A nanobody against a Bacteroidota PIN domain-containing protein

The starting design was a 115-residue nanobody that sat against a mostly helical face of its target, a PIN domain-containing protein from Bacteroidota, using all three CDR loops and part of its framework. None of these binders was made or assayed, so all structures and outcomes are computed predictions.

Target sequence: MDRIFVDTDVIIDLLIDRKPFSDQAAIILSLSEYGNFKVYVSALTFANCYYILRKFSSHQKVISKLVQLSQIVEIMNVTKESILYSLHSSFKDFEDSIQHETAKSDTQIKLLITRNIKDYRKSNLSILSPEDYLKSL

Starting nanobody: EVQLVESGGGLVQAGESLRLSCAASGSEEEPSFMGWYRQPPGKQREGVAAIDLDPRTRYAESVKGRFAISKANAKNTVYLQMNSLRPEDTAVYYCKVRRSLFSYWGQGTQVTVSS

Computed backbone of the complex, before any changes:
Amino acid sequence: MDRIFVDTDVIIDLLIDRKPFSDQAAIILSLSEYGNFKVYVSALTFANCYYILRKFSSHQKVISKLVQLSQIVEIMNVTKESILYSLHSSFKDFEDSIQHETAKSDTQIKLLITRNIKDYRKSNLSILSPEDYLKSL
Amino acid sequence: EVQLVESGGGLVQAGESLRLSCAASGSEEEPSFMGWYRQPPGKQREGVAAIDLDPRTRYAESVKGRFAISKANAKNTVYLQMNSLRPEDTAVYYCKVRRSLFSYWGQGTQVTVSS
């Protein structure tokens, strides 16, 4: 069973229902539940989703959504090593470096799904948009 | 909240056909993903067929060429045409749809294939 890492922007698109990206994300999660692959996200994604969603909803409503998300995806630790490496990396965006290092911490993860492909152009991982990933299936 | 109504199950002989249907109600937005799962006696639930908004279809290897998933014109109803049924296709069949973050399950319909 393949392991894929999904970046925060894709999860945010789903949670705020930003069309057409929210449907693409929903399809990816459905295929993961169907048993074709497993979706991994970082612990940082949950913190970022909470921060963003709290602008629109109560604490209780946001936590309820994050509980649902946690039942679908695998949550990866963000380690001291990921942070320390990211402080010295060539990535222009510090958070993207953390996401990248988190994805790399599991050697069975070969693919990172994001809408911001350019942010990861130096990566050894395969980087695909949600749309391009769905087309490849 | 989405509600699902499955129908079309029953008892058939091996080699015969059945058509299952699942109607989704309670929302005006078309589900992003609709599919069928089955639970054989004493076994875990497994995916059978699915269709998305593109539409793209997919099938479990054990049913390719025999089963076909399709959507009705209304796009809130999904069908599973099951041809050349075998005793190992005996299971409770469940409809599932996804709307945004949430998935919804039907109550299930029994399909029994006698030899």

Residues are numbered sequentially along each chain, not by an antibody scheme. CDR1 and CDR2 lay along the target's Asp23 to Leu31 stretch, and the framework met target Tyr34. CDR3 reached target Glu33 and a patch around Leu15, Lys65, Gln68 and Leu69. This design served as the current lead at the outset.

The complex with the binder bearing R98F was predicted to be far looser than with the current lead. In CDR3, Arg98 had rested on target Ala26, hydrogen-bonded to Ser30 and formed a salt bridge with Glu33. Phenylalanine can make neither polar interaction, which may be why no reliable pose emerged.

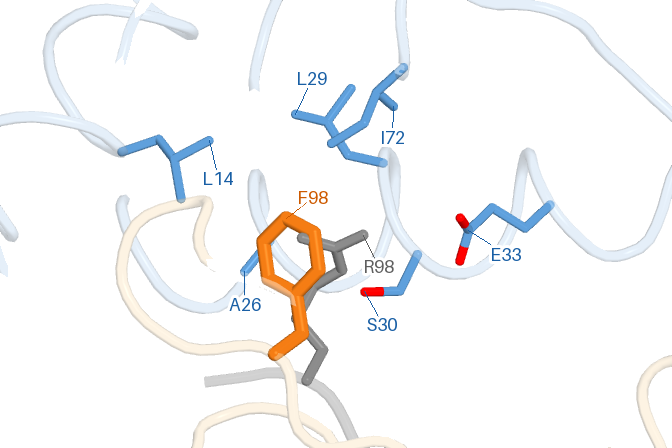
R98F, with the old side chain gray, the new one orange, and target residues including Ala26, Ser30 and Glu33 blue. These views use one predicted model apiece and draw its polar contacts as dashes; the text follows the consensus of the predictions, so the two can differ.

Next, D54N in CDR2 and R99Y in CDR3 were examined together. Predicted binding was enhanced, and this design became the current lead. Neither position touched the target consistently before or after. An unfavorable approach between binder Glu29 and target Asp23 disappeared, but the contacts do not clearly explain the gain or assign it to either mutation.

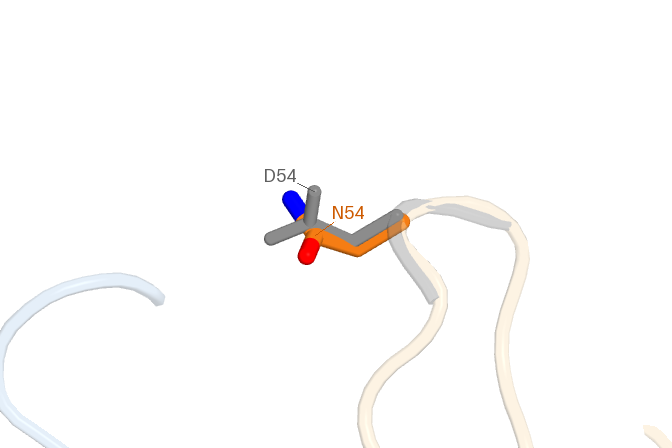
D54N, with no target residue near enough to be drawn.

Carrying Y59A, the binder formed a modelled interaction that roughly matched that of the current lead. This CDR2 tyrosine had no lasting contact, and alanine only grazed target Tyr34, so the ring apparently contributed little. The mutation was not kept.

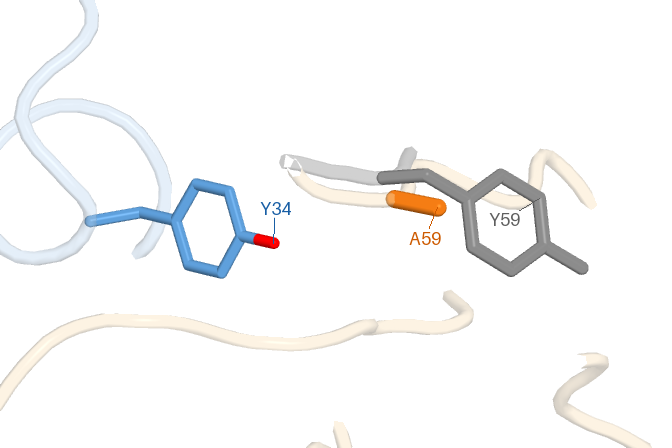
Y59A beside target Tyr34.

With R98E, the complex was expected to be far looser than with the current lead. The variant could not be placed with confidence. Glutamate would put a negative charge where Arg98 had paired with target Glu33, plausibly turning attraction into repulsion.

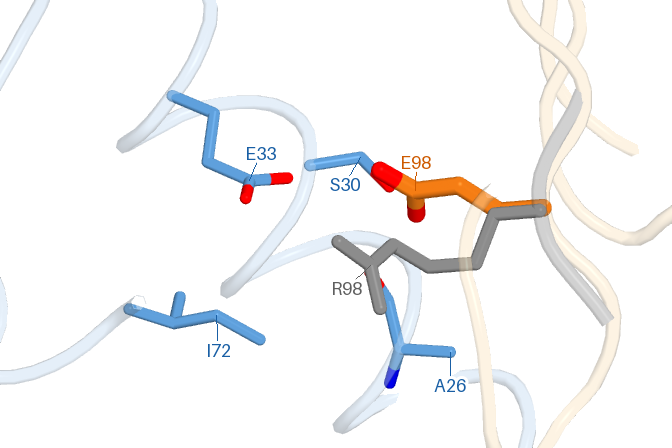
R98E laid onto the earlier design's pose, with target Ala26, Ser30, Glu33 and Ile72.

F33L in CDR1 was tried with R56Y in CDR2, and computed binding was greatly diminished. Binder Phe33 had lain against target Ser30 and Leu31, and Arg56 against target Leu134. The variant had no dependable pose. Leucine may cover the helix less well than an aromatic ring, though either mutation could have been responsible.

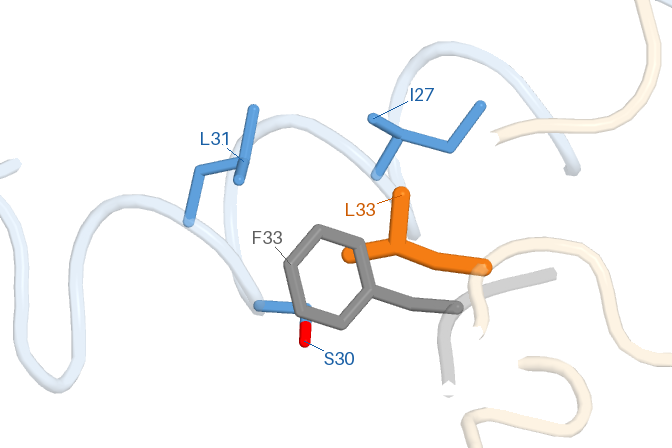
F33L with target Ile27, Ser30 and Leu31.

Carrying R58I and R98Y, the binder was predicted to interact far more weakly than the current lead. Arg58 in CDR2 had leaned on target Leu31, and the variant's placement was uncertain. Tyrosine cannot reproduce the salt bridge from Arg98 to target Glu33, so that loss may have sufficed, leaving the effect of R58I unknown.

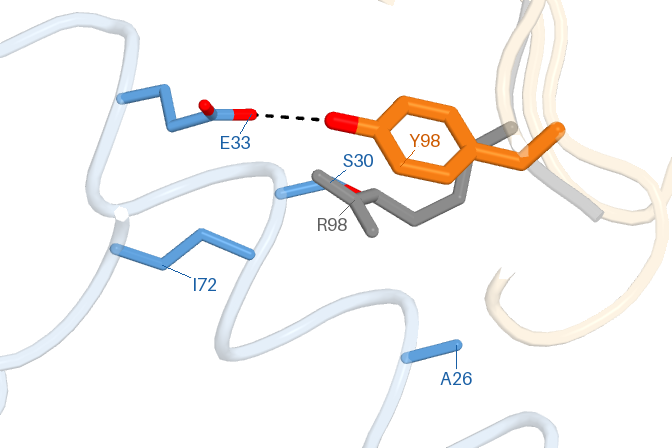
R98Y with target Ala26, Ser30, Glu33 and Ile72.

The modelled complex bearing R56L and R98Y was far looser than that of the current lead. No trustworthy pose showed whether leucine could replace Arg56 against target Leu134. Aromatic and acidic replacements of Arg98 had all fared badly, pointing to the missing arginine as the shared cause.

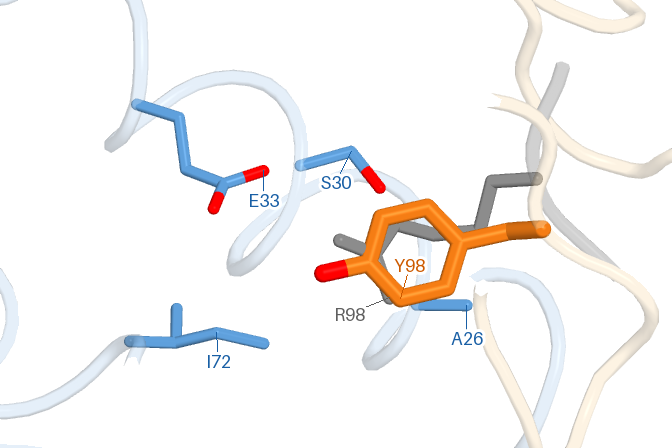
R98Y, from the design with R56L, near target Ala26, Ser30, Glu33 and Ile72.

L101I in CDR3 was examined alone. It enhanced predicted binding and was carried forward. Isoleucine kept leucine's contacts with target Leu15, Lys65, Gln68 and Leu69 and added Leu14. Binder Phe102 now reached target Lys65, while target Tyr34 gained packing from Phe33 and a backbone hydrogen bond from Ala50. Branching closer to the backbone may have fitted this largely nonpolar patch better and let the binder settle.

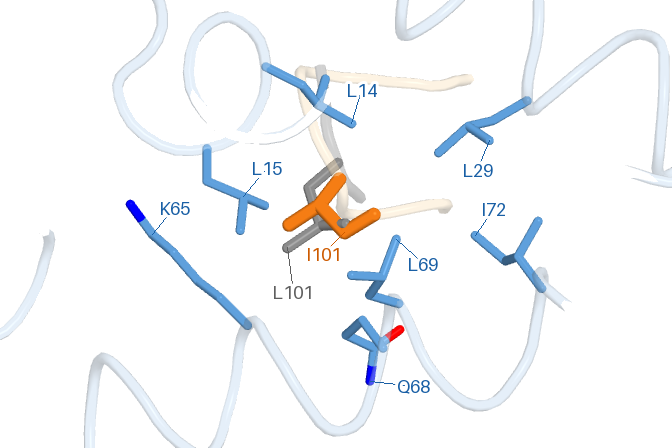
L101I among target residues including Leu14, Leu15, Lys65, Gln68 and Leu69.

With L53H in CDR2 and the reversion I101L, the binder formed a weaker computed interaction than the current lead. His53 lay against target Asp23 as leucine had. Leu101 lost target Leu14, and binder Phe33 and Ala50 lost their hold on target Tyr34. Undoing the previous gain could explain the result without any harm from histidine.

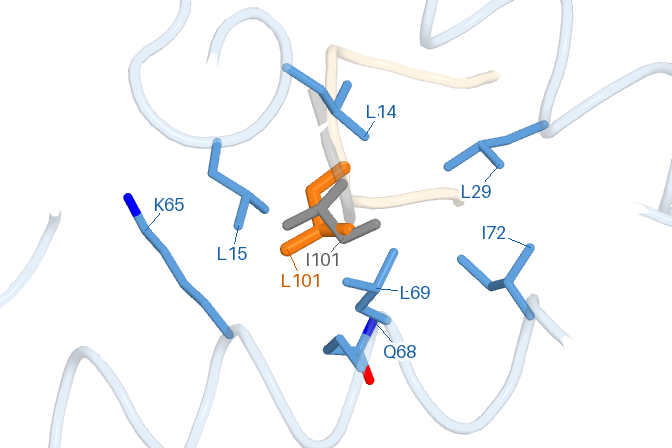
I101L with target Leu14, Leu15, Lys65, Gln68 and neighbors.

The complex bearing L53I was predicted to be tighter than with the current lead, which this design replaced. Ile53 still rested on target Asp23. Binder Arg56 gained a hydrogen bond to the backbone of target Leu134, while the backbones of Val48 and Ala50 lost theirs to target Tyr34. This mixed exchange offers no clear explanation.

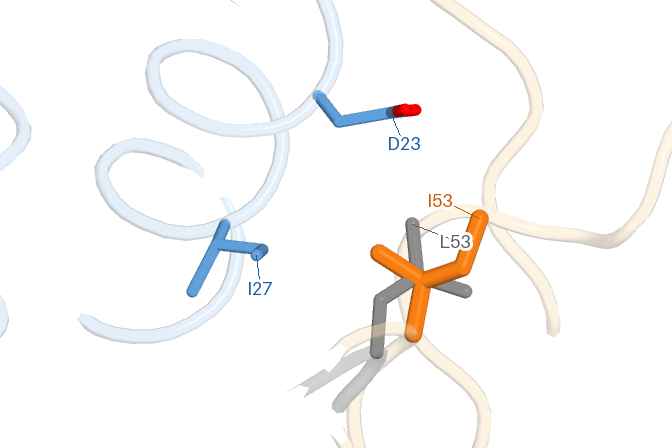
L53I beside target Asp23 and Ile27.

S100L and I101L were examined together in CDR3, and they diminished predicted binding. Ser100 had hydrogen-bonded to the backbone of target Leu14, whereas Leu100 pressed against target Leu14, Asp17, Ser22 and Asp23. Leu101 again lost Leu14, and binder Trp36, Arg56 and Phe102 each gave up an interaction. The added bulk apparently did not make up for these losses.

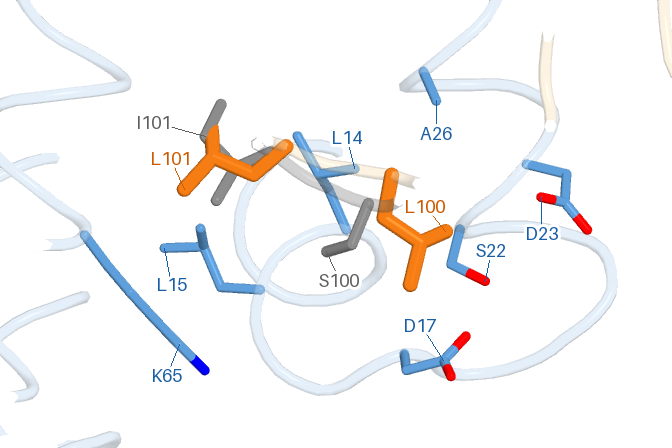
S100L and I101L with target residues including Leu14, Asp17, Ser22 and Asp23.

Carrying N54F and R58Y in CDR2, the binder formed a stronger modelled interaction and became the current lead. Asn54 had only brushed target Ile27, but Phe54 spread across Asp23, Gln24 and Ile27. Tyr58 kept arginine's contact with target Leu31, and binder Arg56 lost its hydrogen bond to Leu134. Covering more of the helix with a ring is a plausible source of the gain, although neither mutation was tried alone.

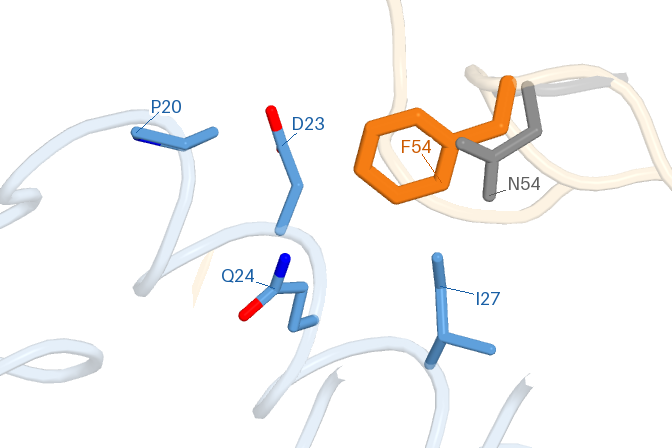
N54F with target Pro20, Asp23, Gln24 and Ile27.

The complex bearing S100E was expected to be about as tight as with the current lead, and serine was retained. Glutamate gave up the hydrogen bond to target Leu14 and lay against the like-charged Asp17. New packing may have offset those costs, or the bond may have mattered little.

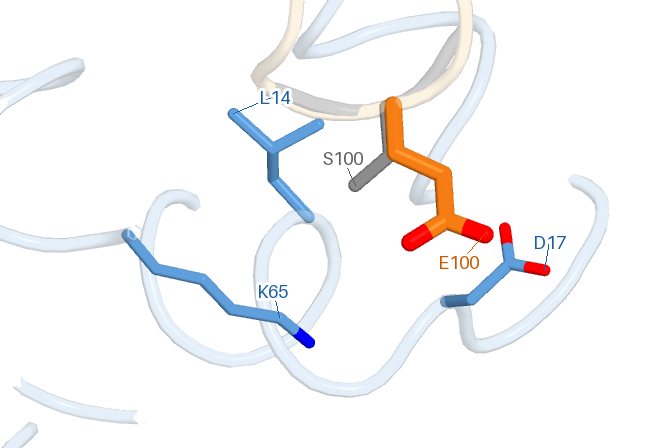
S100E with target Leu14, Asp17 and Lys65.

G35Y in CDR1 was tried with S100G, and computed binding was diminished. Tyr35 packed against target Tyr34, which glycine had scarcely reached, but binder Phe33 lost its contact there. Gly100 lacked serine's hydrogen bond and only skimmed target Leu14 and Ala26. Crowding near Tyr34 or a more flexible CDR3 could have been responsible.

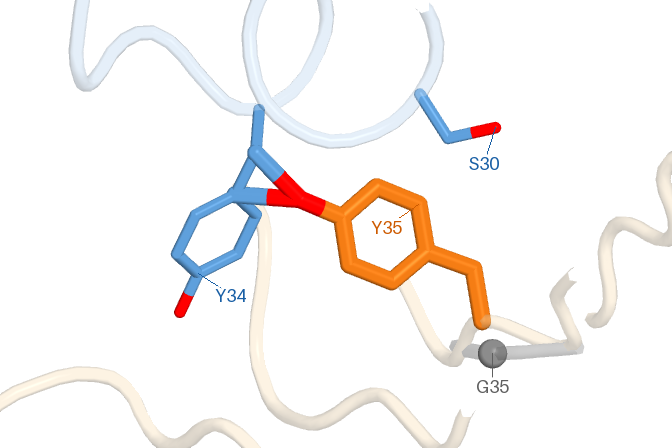
G35Y beside target Ser30 and Tyr34.

Carrying S32E in CDR1 and I101L, the binder was predicted to interact more weakly than the current lead. Ser32 had hydrogen-bonded to target Asp23, whereas Glu32 touched Asp23 and Ala26 and brought like charges together. Binder Ser100 lost its hydrogen bond and Phe102 its contact with target Lys65, although Tyr37 gained a bond to the backbone of target Glu33 and Glu29 no longer crowded target Asp17. Repulsion and the reversion may both have contributed. Here Leu101 reached target Leu14 while Ile101 had not, so that contact alone is unlikely to explain isoleucine's advantage.

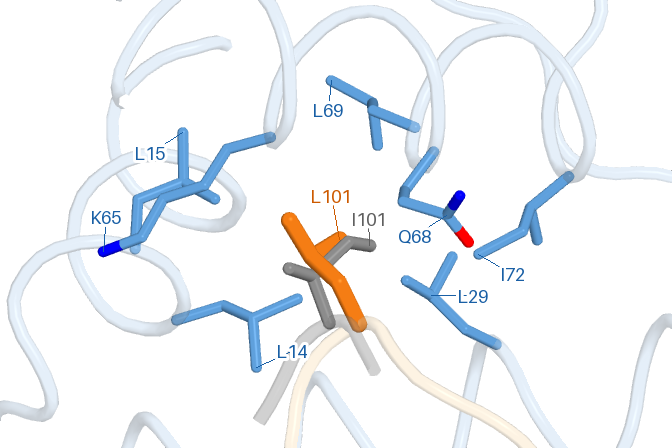
I101L among target residues including Leu14, Leu15, Lys65 and Leu69.

The best design overall carried L53I, D54F (by way of asparagine), R58Y, R99Y and L101I. It was predicted to bind far better than the starting design, with a confidently modelled interface.

Final nanobody: EVQLVESGGGLVQAGESLRLSCAASGSEEEPSFMGWYRQPPGKQREGVAAIDIFPRTYYAESVKGRFAISKANAKNTVYLQMNSLRPEDTAVYYCKVRYSIFSYWGQGTQVTVSS

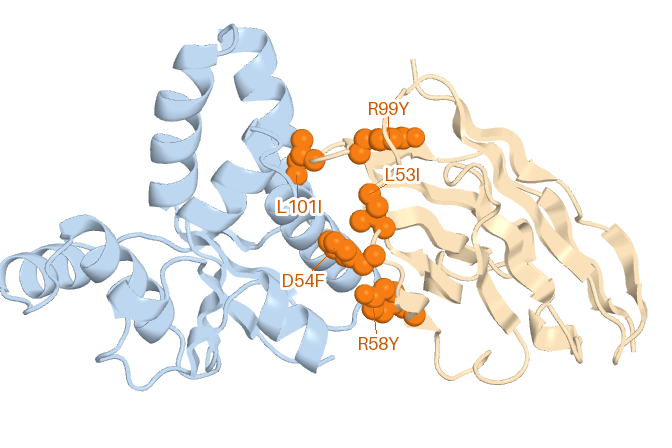
The final complex, with the target pale blue, the binder pale orange and side chains changed from the start as orange spheres.

For this target, the predictions favored a binder with positive charge facing target Glu33, supplied by Arg98 and the never-varied Lys96. They preferred isoleucine to leucine at binder position 101, in the patch around target Leu15 and Leu69, and at position 53, against target Asp23. Aromatic Phe33, Phe54 and Tyr58 covered the target helix from Asp23 to Tyr34, though the evidence for them came only from paired mutations. Binder Tyr37, Ala50 and nearby backbone held target Tyr34, while small, polar Ser32 and Ser100 supplied hydrogen bonds, with glutamate also tolerated at 100.

The clearest thing to avoid was replacing Arg98 with an aromatic or acidic residue. Less certainly, because other mutations came with them, the predictions disfavored an acid at binder position 32, leucine at 33, a bulky ring at 35, and leucine or glycine at 100.